The target is a bacterial gamma-butyrobetaine hydroxylase-like N-terminal domain-containing protein. Its site spans strands bearing hydrophobic and polar side chains, nearby loops and a short stretch of helix.

Target sequence: MSQNSLFRPVKVQLLPESIIIQWDDGLISSYDHRYLRLNCRCAVCVGEWPSRREIDESTVPEDVYALEYTTVGQYALQFLWSDVHYTGIYTYELLRKLSTRT

Starting antibody Fv: VH: QVQLVQSGAEVKKPGASVKVSCKGSGYNFEVLFIHWVRQAPGQRLEWIGEISPKFDLKKYNQKFKGRVTLTVDISASTAYMELSSLRSEDTAVYYCARPPEDEPLSTALEIWGQGTLVTVSS VL: DVVMTQSPLSLPVTPGEPASISCRSSQSLLDAIGTSQLNWYLQKPGQSPQLLIYGASNRASGVPDRFSGSGSGTDFTLKISRVEAEDVGVYYCMQMGFSPGTFGQGTKVEIK

H: and L: mark the antibody's heavy and light chains, each numbered sequentially; unprefixed residues are the target's. All structures and binding outcomes here are computed predictions, not measurements.

## Variant 1

H:Phe33 packs against Leu80, Val84 and Tyr86, H:Phe55 against Leu67, Glu68 and Leu80, and L:Ser28 against Glu48. What does H:F33Y + H:F55M + L:S28R do?

Result: Predicted affinity falls sharply, and the starting design remains the current lead. The variant cannot be placed reliably, so its contacts offer no explanation.

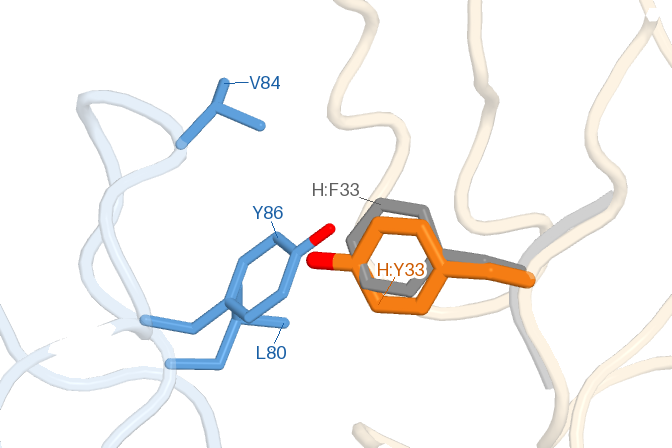
H:F33Y is overlaid on the earlier pose, with the old side chain gray, the new one orange, and target Leu80, Val84 and Tyr86 blue. Only one of the repeated predictions is pictured each time, with dashes for its possible hydrogen bonds; a bond that most other predictions lack is treated as absent in the text.

## Variant 2

H:Leu105 contacts Thr70, Gln78, Phe79, Leu80 and Tyr86, L:Phe98 covers Ala43 and Val44, and H:Phe55 is as before. How does H:F55Y + H:L105F + L:F98Y compare?

Result: It scores about level and is set aside. H:Tyr55 hydrogen-bonds to Glu68 and the Leu67 backbone, but H:Phe105 lacks leucine's backbone bond to Gln78, and the H:Lys54 salt bridge to Glu68 disappears. Gains and losses may cancel.

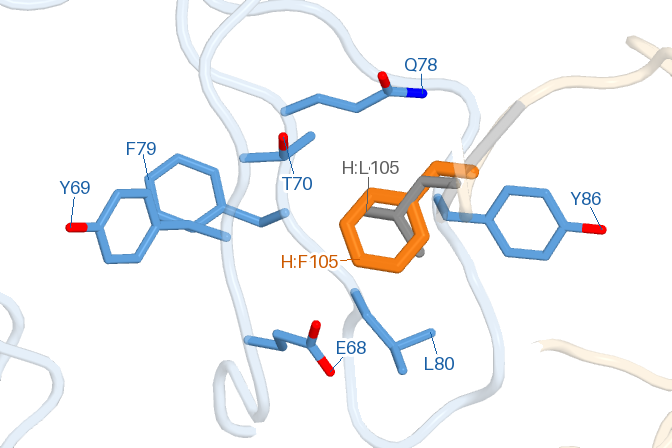
H:L105F is shown with target residues including Thr70, Gln78 and Leu80.

## Variant 3

H:Val31, in CDR-H1, has no consistent target contact. Does H:V31K matter?

Result: Predicted affinity rises greatly, making this the current lead. The lysine also lacks a steady partner, although L:Gln37 gains a hydrogen bond to the Thr87 backbone. Direct contacts do not explain the gain.

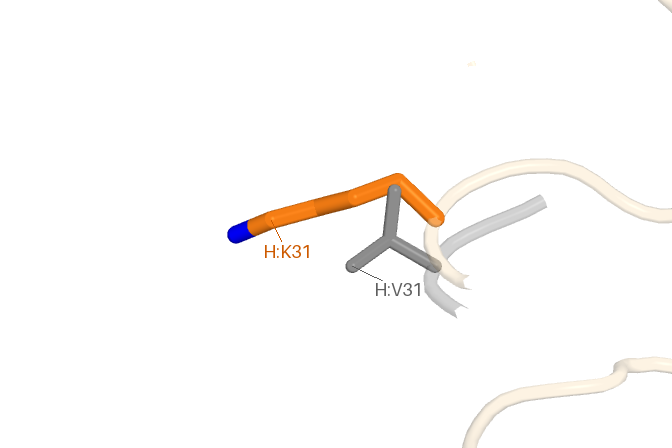
H:V31K is shown with no target residue close enough to draw.

## Variant 4

L:Ser28, in CDR-L1, now grazes Ala43. What follows from L:S28G?

Result: The variant scores below the current lead. Glycine brushes Ala43 and Glu48, and the L:Gln37 bond is lost, perhaps because the loop loosens.

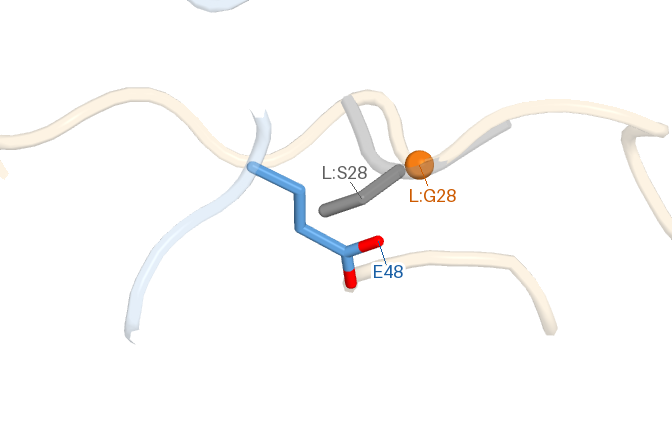
L:S28G appears beside target Glu48.

## Variant 5

L:Gly97, in CDR-L3, lightly touches Val44 and Thr87. How does L:G97Y fare?

Result: Predicted affinity is essentially unchanged, so the current lead stays. Tyrosine packs against Cys42, Ala43 and Thr87 and hydrogen-bonds to the Ala43 backbone. Lost CDR-L1 contacts with Arg41, Cys42 and Thr91 may offset this.

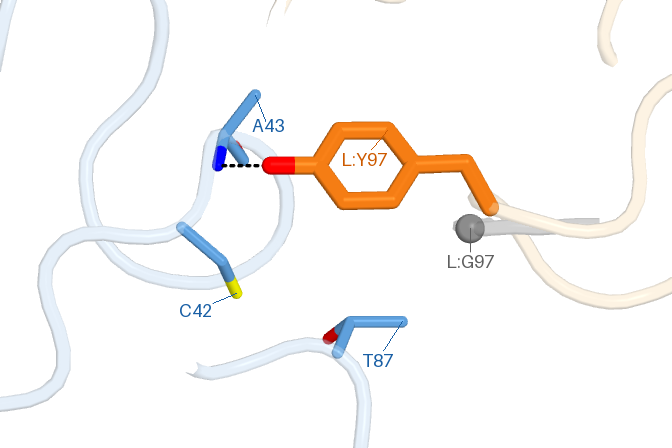
L:G97Y is drawn with target Cys42, Ala43 and Thr87.

## Variant 6

In CDR-H2, H:Ser52 has no steady partner, while H:Phe55 meets Leu67, Glu68 and Leu80. What happens with H:S52F + H:F55Y?

Result: The pair is predicted to stabilize the complex and is carried forward. H:Phe52 takes over packing against Leu80, while H:Tyr55 hydrogen-bonds to Glu68 and the Leu67 backbone. Adding polar bonds while keeping Leu80 covered probably helps, though neither substitution is tested alone.

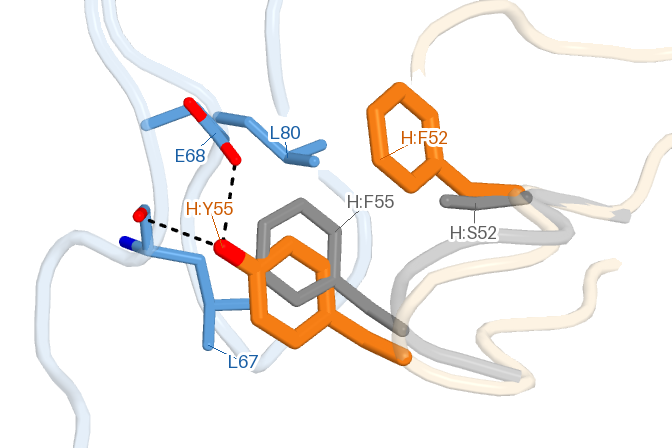
H:S52F + H:F55Y is shown with target Leu67, Glu68 and Leu80.

## Variant 7

H:Lys31 grazes Glu68, H:Lys54 forms a salt bridge with it, and L:Ile33 contacts Ile89 and Thr91. Where does H:K31R + H:K54H + L:I33S rank?

Result: It is predicted to bind worse. H:Arg31 pairs with Glu68, but H:His54 makes no lasting contact and L:Ser33 keeps only Ile89. The relocated salt bridge may not compensate for reduced packing.

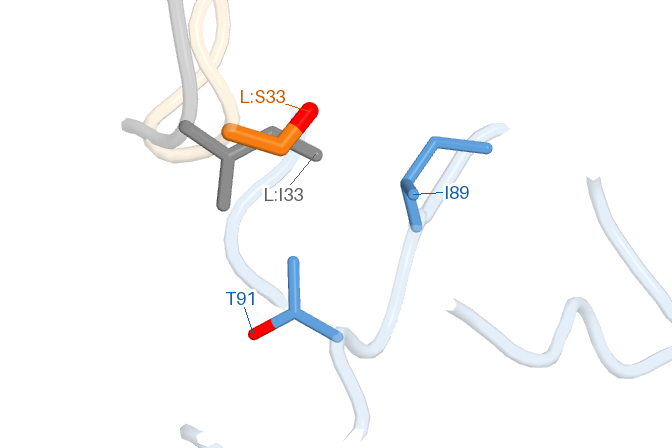
L:I33S appears with target Ile89 and Thr91.

## Variant 8

H:Phe52 rests on Leu80. What does the hydroxyl of H:F52Y do?

Result: The variant scores about the same and is not kept. Tyrosine also rests on Leu80, suggesting that the shared ring does the work.

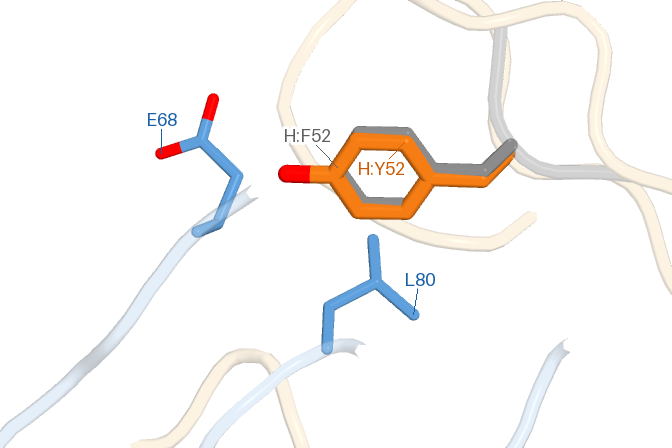
H:F52Y is drawn beside target Glu68 and Leu80.

## Variant 9

L:Leu30, in CDR-L1, only just reaches Ala43. What is the effect of L:L30I?

Result: Predicted affinity falls. Isoleucine keeps that faint contact, but the L:Gln37 bond to Thr87 disappears. Branching nearer the backbone may shift the loop.

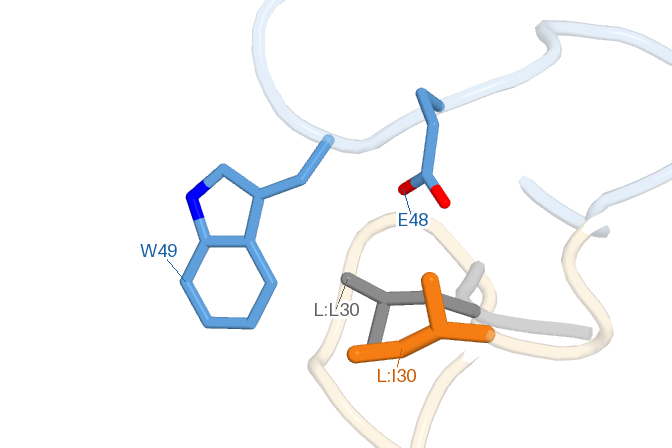
L:L30I is shown near target Glu48 and Trp49.

## Variant 10

H:Phe33 covers Leu80, Val84 and Tyr86, and L:Asp31 touches Cys42. How does H:F33G + L:D31I compare?

Result: It scores far below the current lead. H:Gly33 loses those contacts, although H:Phe52 now reaches Val84 and Tyr86. L:Ile31 meets Ile89, and light-chain hydrogen bonds to Arg41 and Thr87 vanish. Removing the ring is plausibly costly, but either substitution could contribute.

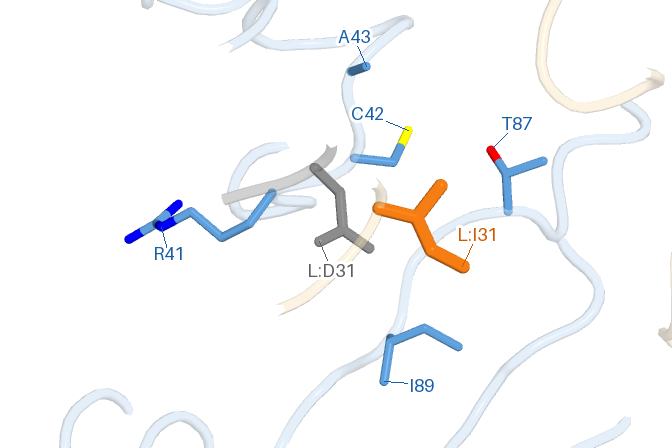
L:D31I appears with target residues including Arg41, Cys42 and Ile89.

## Variant 11

L:Leu30 brushes Ala43, while L:Phe98 lies against Ala43 and Val44. What does L:L30D + L:F98E do?

Result: The pair is predicted to destabilize the complex. L:Asp30 still brushes Ala43, L:Glu98 retains only Val44, and the L:Gln37 bond is lost. Carboxylates probably suit this nonpolar helical patch poorly.

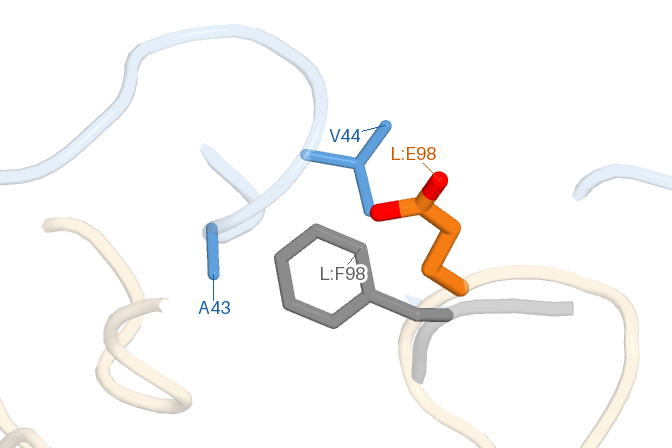
L:F98E is drawn with target Ala43 and Val44.

## Variant 12

L:Ser28 contacts Glu48, L:Gly97 grazes Val44 and Thr87, and L:Phe98 covers Ala43 and Val44. How does L:S28G + L:G97Y + L:F98Y fare?

Result: It is predicted to bind better and becomes the current lead. L:Tyr97 makes the contacts seen in variant 5, with the same CDR-L1 losses, and L:Tyr98 preserves the helix packing. L:Gly28 scarcely reaches Glu48, but the L:Leu30 backbone now hydrogen-bonds to that residue, and H:Lys31 gains a salt bridge to Glu68. On an earlier lead, L:S28G alone scores lower and L:G97Y alone level, so the benefit seems to depend on context.

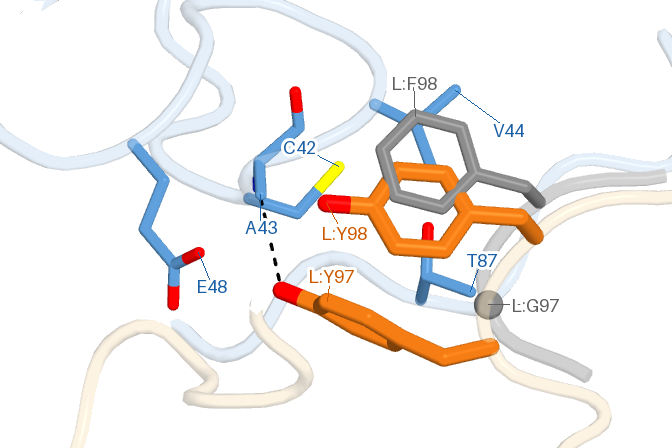
L:G97Y + L:F98Y is shown with target Cys42, Ala43, Val44, Glu48 and Thr87.

## Variant 13

H:Phe52 contacts Glu68 and Leu80, while H:Lys59 packs against Val84 and hydrogen-bonds to its backbone. What follows from H:F52W + H:K59I?

Result: Predicted affinity falls steeply. Both positions keep their packing partners, but isoleucine cannot supply lysine's hydrogen bond, and the L:Leu30 bond to Glu48 also goes. The missing bonds, tryptophan's bulk or both may be responsible.

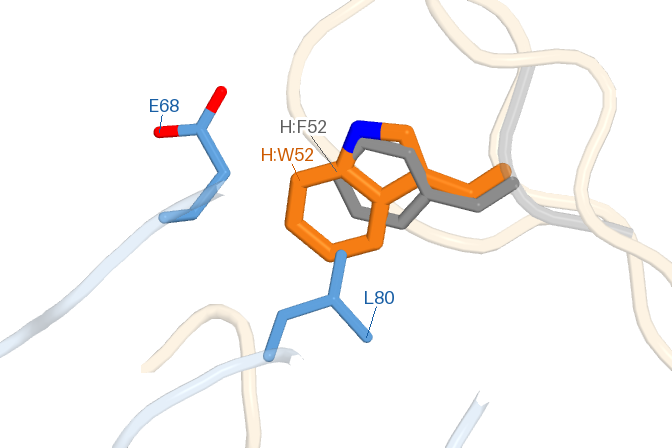
H:F52W appears beside target Glu68 and Leu80.

## Variant 14

H:Tyr55 hydrogen-bonds to Leu67 and Glu68, and L:Ile33 sits against Tyr75 and Ile89. Where does H:Y55L + L:I33L rank?

Result: It is predicted to bind much worse. H:Leu55 only packs against Leu67, H:Lys31 loses its salt bridge, and L:Leu33 trades Tyr75 for Val72 and Ala76. A weakened polar network around Glu68 is a likely contributor.

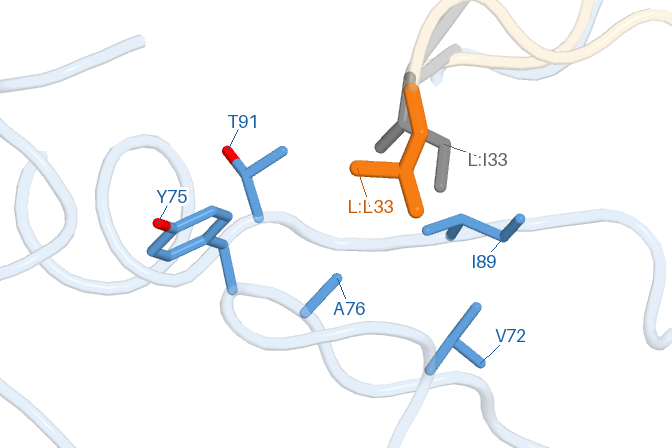
L:I33L is drawn with target residues including Val72, Tyr75 and Ile89.

## Variant 15

H:Phe52 and H:Tyr55 both touch Glu68, and H:Leu105, in CDR-H3, bonds through its backbone to Gln78. What happens with H:F52R + H:Y55E + H:L105F?

Result: The variant scores below the current lead. H:Arg52 keeps only Leu80, and H:Glu55 only Leu67. H:Phe105 reaches Glu68 and Tyr69 but gives up Phe79 and the Gln78 bond. The H:Lys31 salt bridge also breaks, and repulsion between H:Glu55 and Glu68 may add to the cost.

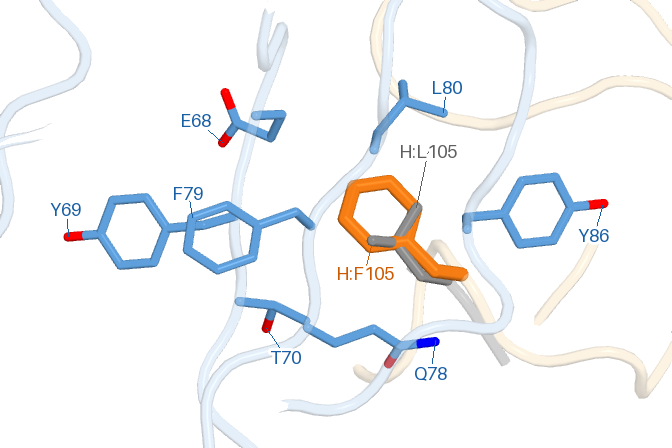
H:L105F is shown with target residues including Glu68, Tyr69, Gln78 and Phe79.

## What the target wants

Variant 12 is the best overall and is predicted to bind far better than the start. It carries H:V31K + H:S52F + H:F55Y + L:S28G + L:G97Y + L:F98Y.

Final sequence: VH: QVQLVQSGAEVKKPGASVKVSCKGSGYNFEKLFIHWVRQAPGQRLEWIGEIFPKYDLKKYNQKFKGRVTLTVDISASTAYMELSSLRSEDTAVYYCARPPEDEPLSTALEIWGQGTLVTVSS VL: DVVMTQSPLSLPVTPGEPASISCRSSQGLLDAIGTSQLNWYLQKPGQSPQLLIYGASNRASGVPDRFSGSGSGTDFTLKISRVEAEDVGVYYCMQMYYSPGTFGQGTKVEIK

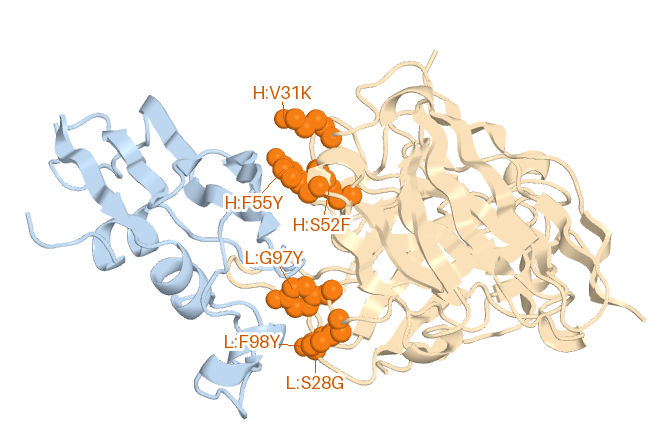
The final complex shows the target in pale blue and the binder in pale orange, with side chains that differ from the start as orange spheres.

The predictions favor hydrophobic cover over Leu80, Val84 and Tyr86, supplied by the rings of H:Phe33 and H:Phe52 and the aliphatic H:Leu57 and H:Leu105. Polar partners border this patch: H:Glu50 bonds to Tyr86, and H:Lys59 to the Val84 backbone. Around Glu68, they favor positive charge and a hydrogen-bond donor, from H:Lys31, H:Lys54 and H:Tyr55. On the light chain, the favored arrangement places aromatic L:Tyr97 and L:Tyr98 around Ala43, with hydrophobic L:Ile33 against Tyr75 and Ile89.

The predictions disfavor acidic side chains facing Glu68 or the nonpolar helix, removal of the H:Phe33 ring, and loss of the H:Tyr55 or H:Lys59 hydrogen bonds, though these lessons all come from combined substitutions. CDR-L1 also calls for care, since even a conservative substitution there can lower predicted affinity.